Client: What is the target?

Consultant: It is a DUF4369 domain-containing protein from Hymenobacter sp., and the sequence may cover just one domain.

Target sequence: MKILCFVLLLLTGGAANAQRIAAKKGLITVDGQPYARFESDGASTLYISSLQNERLFVVKEMVLPNLVVAGVGHSSGNVRYLQYVFTASHTVVETPFPSTEVYFRSITPARQIYAARLFQNGTLDPKAVADFVTNNGTPFSDRQRQLAPLPATSTE

Client: I have a 78-residue minibinder for it.

Starting design: DGDEDEEDEKKMAAYAKMYRSIDDDGGLTEEQIRERIRSFREKNGATFDELKEALKKVNLSPETRALIEKIIDSLEKE

This is the structural model for those sequences.
């Protein structure tokens, strides 16, 4: 029945059609409507601004060196994550690099930015940012600090 | 922009996966890296210009980047 198929598409497929996130030409859009502005360095850094061009935070792809697990094999030892640095508060937030992405693109942080609803009316929503900080913290740099080598047992 | 960007994104993803694996695996010899790049070129029909362009877009350790650049230049002269 067409009504049943339409309802099923709205429940399962409609989210894909109703929530189209794009990051092109310096603009993050949601269903074609301006959400935030960005500027890319062409590699691994994205600078995020309000729709009024106020610079708000930077997102960078980071790699944790020296997490290669000896004897396990390739690729499982290095950890990549996204680092957010908010300009006004100097707050740092770290998120896992999305497993569905192969490399850093403008859309990569744009999807997380919208998922967290960081913007409201073209600028940061302070409550959403506070929640983003609480929900994520800085687990990757905390982990790196915990693994810093101590040469106390070395013959040197 | 648009649907042709999807095919370009698939190509870029393949390049990125190959390059990141070299960086993430670590401990690869120059010859092992060379063979990965050579094999990737054969399998995917990649030009050296495409390899160089993709390399600019992937976050790699400086040592891995320099070594890959050296190897690509060497392979291009063969």
């Amino acid at each position: 029945m067409k009504i049943l198929c339409f309802v099923l598409l709205l429940l399962t497929g409609g989210a894909a059609n109703a929530q189209r996130i794009a990051a092109k030409k310096g603009l993050i859009t949601v269903d074609g409507q301006p959400y935030a502005r960005f500027e890319s360095d062409g590699a691994s850094t994205l600078y995020i601004s309000s729709l009024q061009n106020e610079r708000l935070f930077v997102v960078k792809e980071m790699v944790l060196p020296n997490l290669v697990v000896a004897g396990v094999g390739h690729s499982s030892g290095n950890v990549r994550y996204l680092q957010y640095v908010f300009t006004a508060s100097h707050t740092v937030v770290e998120t896992p690099f999305p497993s569905t992405e192969v490399y850093f693109r403008s859309i990569t942080p744009a999807r997380q930015i919208y998922a967290a609803r960081l913007f409201q009316n073209g600028t940061l929503d302070p409550k959403a940012v506070a929640d983003f900080v609480t929900n994520n913290g800085t687990p990757f740099s905390d982990r790196q600090r915990q693994l810093a080598p101590l040469p106390a047992t070395s013959t040197e | 922009d648009g649907d042709e960007d999807e095919e370009d994104e698939k190509k870029m993803a393949a390049y990125a996966k190959m390059y990141r694996s070299i960086d993430d695996d670590g401990g690869l010899t120059e010859e092992q890296i060379r063979e990965r790049i050579r094999s990737f070129r054969e399998k995917n029909g990649a030009t050296f210009d495409e390899l160089k362009e993709a390399l600019k877009k992937v976050n790699l350790s400086p040592e891995t980047r320099a070594l890959i650049e050296k190897i690509i230049d060497s392979l291009e002269k063969e």

Where does it sit?

Consultant: On a patch of strands and loops that includes the target's Glu61, Asn78, Arg80, Val102, Tyr103 and Arg105. The binder approaches with its first helix and the loop around its Asn59. Every structure and outcome here is a computational prediction, with no experimental measurement behind it.

Client: How does a candidate with D23Q and N59D fare against the starting design?

Consultant: It is predicted to fare worse. In the starting design, the binder's Asp23 forms a salt bridge with target Arg80, while its loop residue Asn59 rests against target Ser44 and Glu61 and hydrogen-bonds to Glu61's backbone. Gln23 gives up the charge, and Asp59 may bring an acid too near Glu61. The candidate has no reliable pose, so either edit could be responsible.

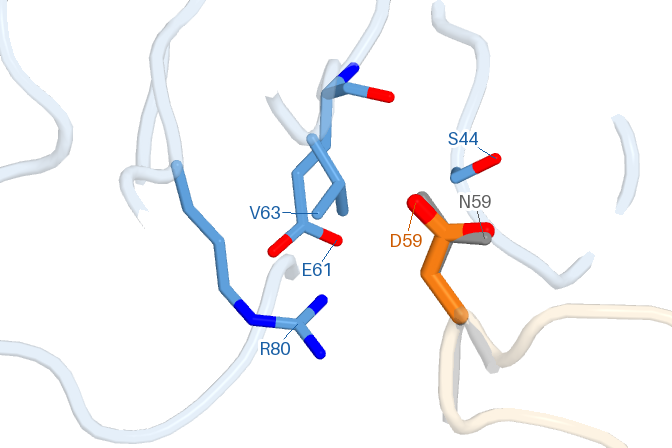
N59D, overlaid on the earlier design's pose near target Ser44, Glu61, Val63 and Arg80, with the old side chain gray, the new one orange and target residues blue. Here and below, any dashes link polar atoms that lie close in one sampled model; the description keeps to bonds found in a majority of the models.

Client: Are K57M and N59Q together an improvement or a regression?

Consultant: A predicted regression. The binder's Lys57, in helix 3, only grazes target Gly42, Ala43 and Tyr103. Gln59 keeps the amide but lengthens its reach, which might spoil the fit beside target Glu61. Again the placement is uncertain and the edits cannot be separated, so the starting design remains the running best.

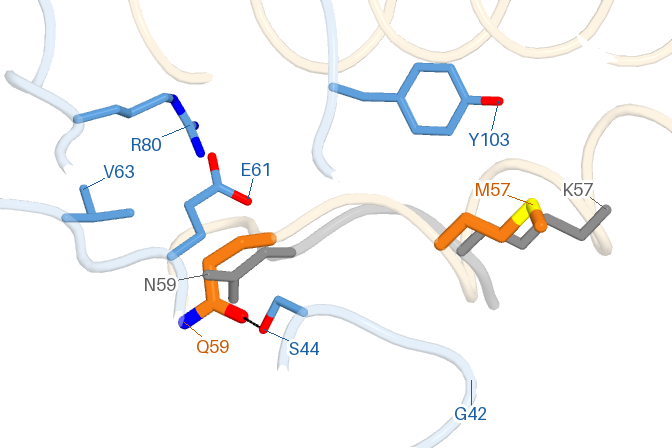
N59Q and K57M, with target Gly42, Ser44, Glu61, Val63, Arg80 and Tyr103.

Client: Does S61L help or hurt binding?

Consultant: It is predicted to help greatly. The binder's Ser61, in a loop, has no lasting contact with the target, whereas leucine reaches target Val63 and Pro65. Covering those nonpolar side chains with another probably explains the gain. This candidate becomes the running best.

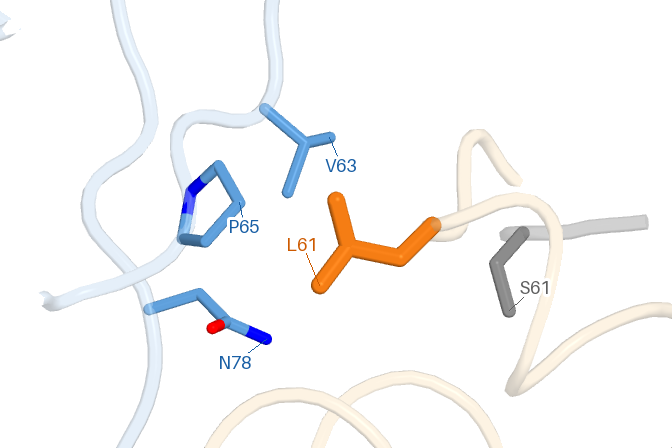
S61L, with target Val63, Pro65 and Asn78.

Client: Do D23Y and L61F make it a better binder?

Consultant: No, a much worse one in the prediction. The binder's Asp23 hydrogen-bonds to target Asn78 and pairs with Arg80, and a bulky, neutral tyrosine cannot supply that salt bridge. Phe61 also replaces the leucine lying against target Val63 and Pro65. No dependable pose emerges to show what either ring does.

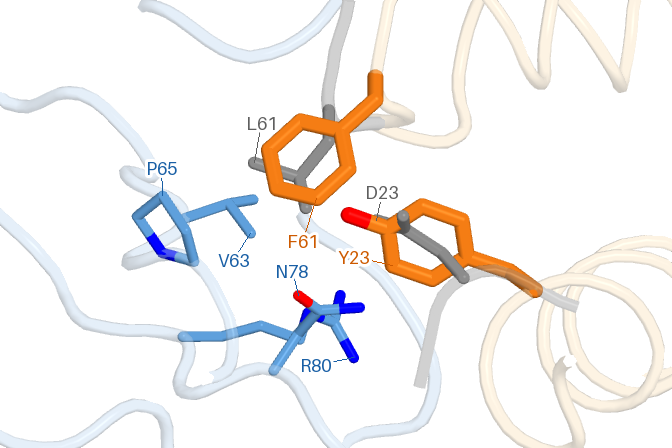
D23Y and L61F, with target Val63, Pro65, Asn78 and Arg80.

Client: How does R20Q with N59D compare with the running best?

Consultant: It is expected to fare far worse. The binder's Arg20, in helix 1, forms a salt bridge with target Glu61, hydrogen-bonds to Val102's backbone and lies against Phe97, Val102, Tyr103 and the like-charged Arg80. Glutamine is shorter and neutral, and Asp59 again risks repelling Glu61. Both are plausible causes, but the pose is too uncertain to confirm either.

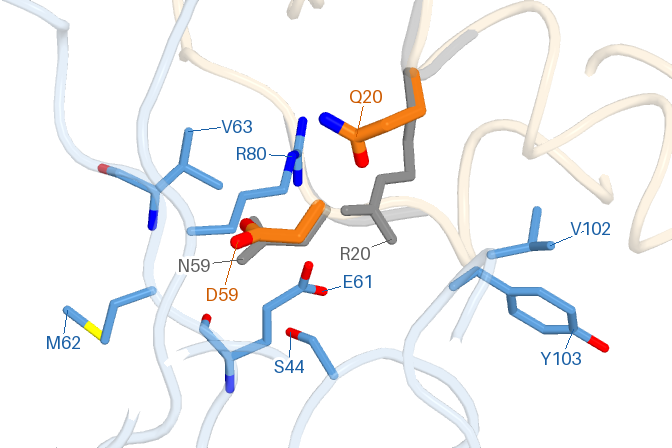
R20Q and N59D, overlaid on the earlier design's pose near target Ser44, Glu61, Val63, Arg80, Val102 and Tyr103.

Client: Is E9D an improvement or a regression?

Consultant: Neither; it is predicted to perform on par. Either acid at this spot in the binder's helix 1 forms a salt bridge with target Arg105, whose flexible side chain can presumably accommodate both lengths. The running best keeps Glu9.

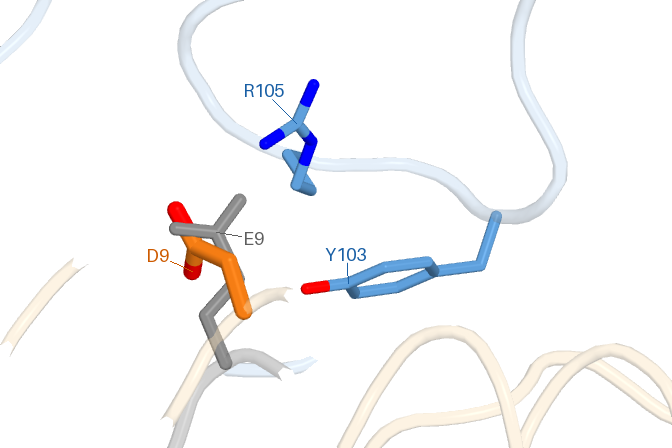
E9D, with target Tyr103 and Arg105.

Client: Does L61F alone help or hurt?

Consultant: It hurts predicted binding badly. The binder's Leu61 touches both Val63 and Pro65 of the target, but phenylalanine keeps only Pro65. A flat, rigid ring seems to fit here less well than a branched aliphatic chain. This edit could by itself account for the loss when paired with D23Y.

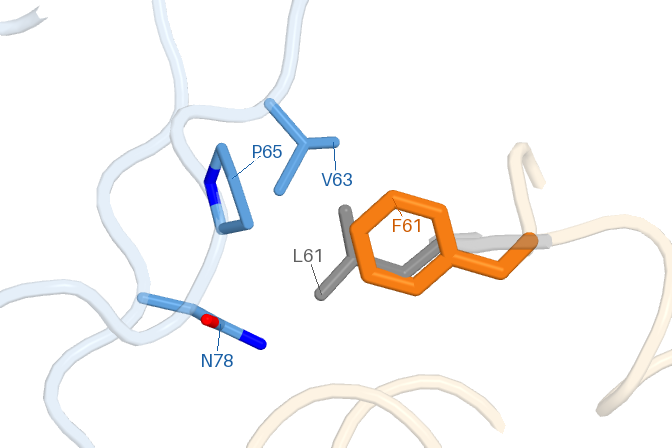
L61F, with target Val63, Pro65 and Asn78.

Client: Do E9Q and K17R make a better binder?

Consultant: Yes, according to the prediction. The binder's Gln9 trades the salt bridge with target Arg105 for a hydrogen bond. Further along helix 1, Arg17 settles against target Val102, which lysine only brushes. That added packing may matter, though neither edit is isolated. Both enter the running best.

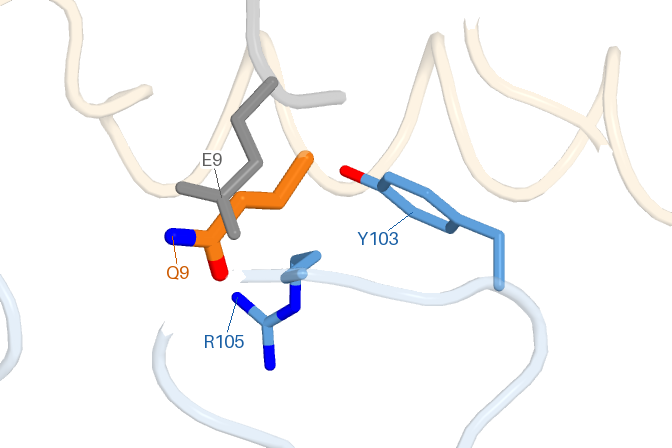
E9Q, with target Tyr103 and Arg105.

Client: How does the candidate with M12Q and A13S fare?

Consultant: Its predicted binding is worse. The binder's Met12 lies against target Tyr103, and so does glutamine, but a polar amide may suit the aromatic ring less than methionine does. Binder position 13 just skims target Val102 and Tyr103 as either alanine or serine. Position 12 is the likelier cause, though that is an inference.

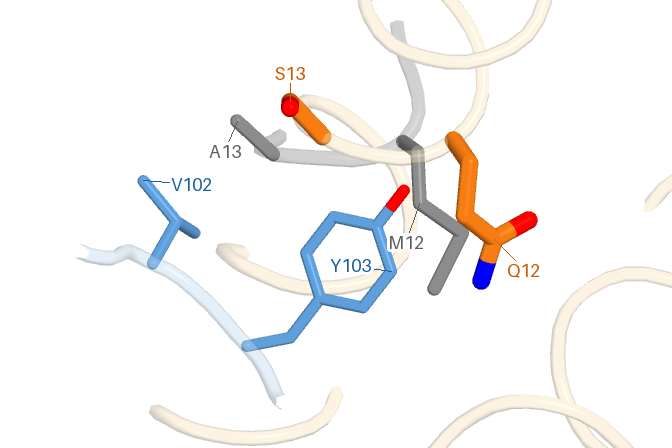
M12Q and A13S, with target Val102 and Tyr103.

Client: Is Y15I an improvement or a regression?

Consultant: A regression, as modelled. Neither residue at this position in the binder's helix 1 keeps contact with the target, yet the hydrogen bond from Gln9 to target Arg105 disappears. Replacing the ring with a beta-branched side chain may shift the helix, which would make the effect indirect.

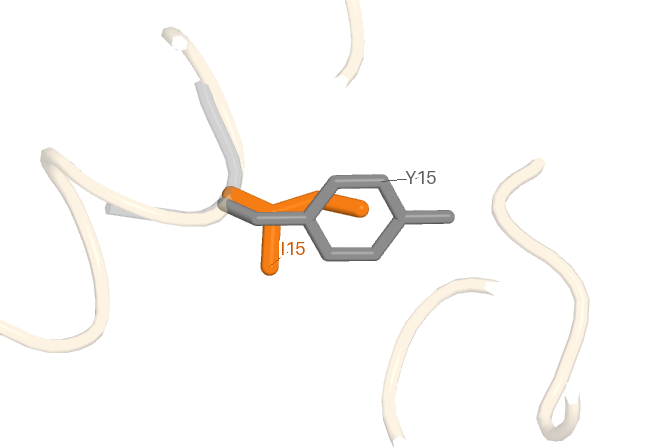
Y15I, with no target residue close enough to be drawn.

Client: Does A16I help or hurt?

Consultant: It is predicted to hurt a great deal. The binder's Ala16, in helix 1, sits against target Tyr103, and isoleucine touches the same residue, so the bulk wins no new partner. The space probably fits little more than a methyl group, and isoleucine may crowd the ring or hold the helix away.

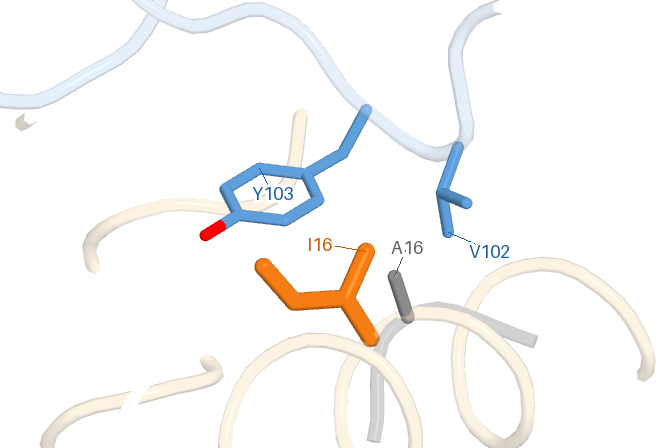
A16I, with target Val102 and Tyr103.

Client: Does L61Q make this a better binder?

Consultant: No, it is computed to be a worse one. The binder's Gln61 still touches target Val63 and adds a hydrogen bond to Asn78, but it loses Pro65. The polar contact apparently fails to repay the lost packing. Like phenylalanine, glutamine covers only part of the patch that leucine spans.

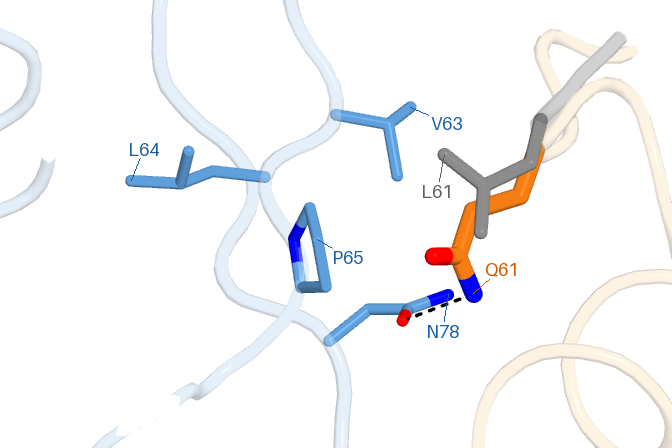
L61Q, with target Val63, Leu64, Pro65 and Asn78.

Client: How does D5H fare against the running best?

Consultant: It fares worse in the prediction. The edit removes a negative charge from the binder's opening loop, but neither aspartate nor histidine holds a contact with the target, so the contacts do not explain the loss.

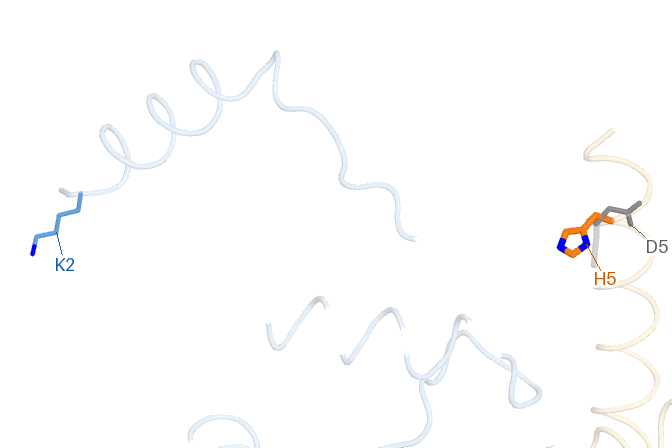
D5H, with target Lys2.

Client: Is D25N an improvement or a regression?

Consultant: A predicted improvement, and it joins the running best. Binder position 25, in the loop after helix 1, has no persistent target contact before or after. Neutralizing it might ease repulsion within the binder's run of aspartates, but the contacts offer no explanation.

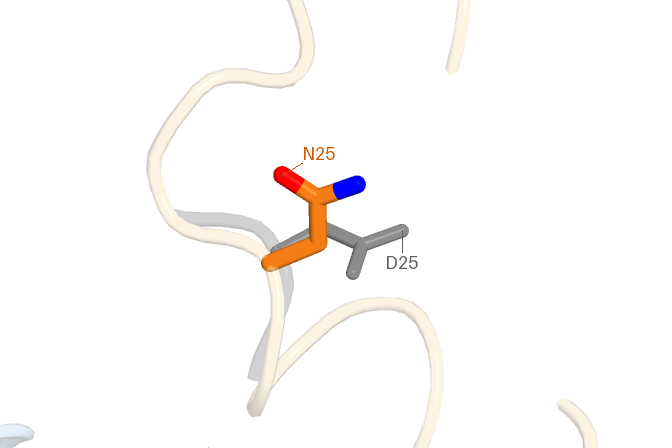
D25N, with no target residue close enough to be drawn.

Client: Do A13S and N59V help or hurt?

Consultant: Together they are predicted to help, and both are carried forward. The binder's Ser13 still only skims target Val102 and Tyr103. Val59 gives up asparagine's contact with target Ser44 and its hydrogen bond to Glu61's backbone, but nestles against Glu61 and Val63 and keeps the backbone hydrogen bond to Arg80. It plausibly extends the nonpolar surface beside the binder's Leu61, although neither edit appears alone.

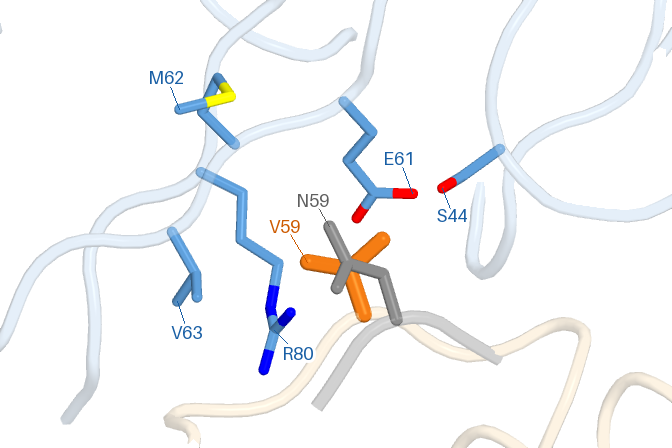
N59V, with target Ser44, Glu61, Met62, Val63 and Arg80.

Client: Does Q9D make a better binder?

Consultant: No, it is predicted to be about the same. Where the binder's Gln9 hydrogen-bonds to target Arg105, aspartate forms a salt bridge, and it also touches and hydrogen-bonds to Tyr103. Meanwhile the binder's Asp3 loses contact with target Lys24, so the changes may cancel. Gln9 stays.

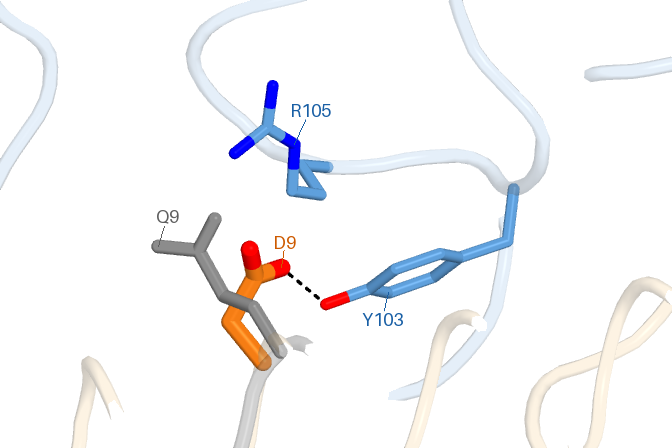
Q9D, with target Tyr103 and Arg105.

Client: Which design is best overall?

Consultant: The one carrying E9Q, A13S, K17R, D25N, N59V and S61L. It is predicted to bind far better than the start, with a confidently modelled interface.

Final design: DGDEDEEDQKKMSAYARMYRSIDDNGGLTEEQIRERIRSFREKNGATFDELKEALKKVVLLPETRALIEKIIDSLEKE

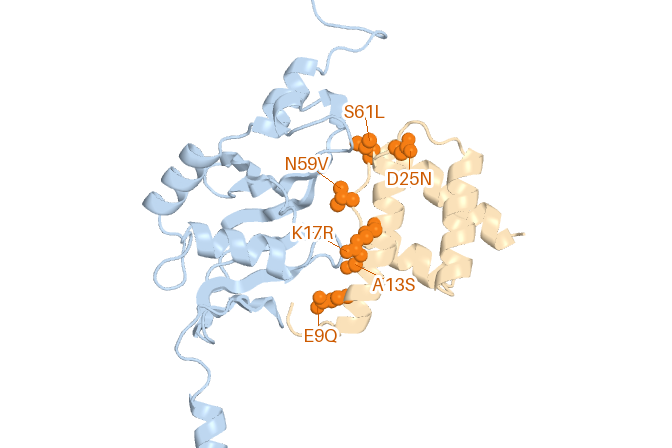
The whole final complex, with the target pale blue, the binder pale orange and the side chains that differ from the start as orange spheres.

Client: So what does this target want from a binder?

Consultant: The predictions most clearly favor leucine at binder position 61, spanning target Val63 and Pro65, over serine, glutamine or phenylalanine. Valine at 59 appears to complement it, whereas candidates with aspartate or glutamine there lose, always alongside another edit.

Along helix 1, they favor a small Ala16 against target Tyr103 and, less certainly, a nonpolar Met12 on that ring and Arg17 against target Val102. The binder's Arg20 and Asp23 supply salt bridges to target Glu61 and Arg80 respectively, and look worth keeping, although neither is changed alone. Binder position 9 accepts an acid or an amide facing target Arg105.

Away from the contacts, the predictions prefer Asp5, Tyr15 and Asn25 in the binder, for unclear reasons. Above all, they argue against bulk at position 16 and an aromatic ring at 61.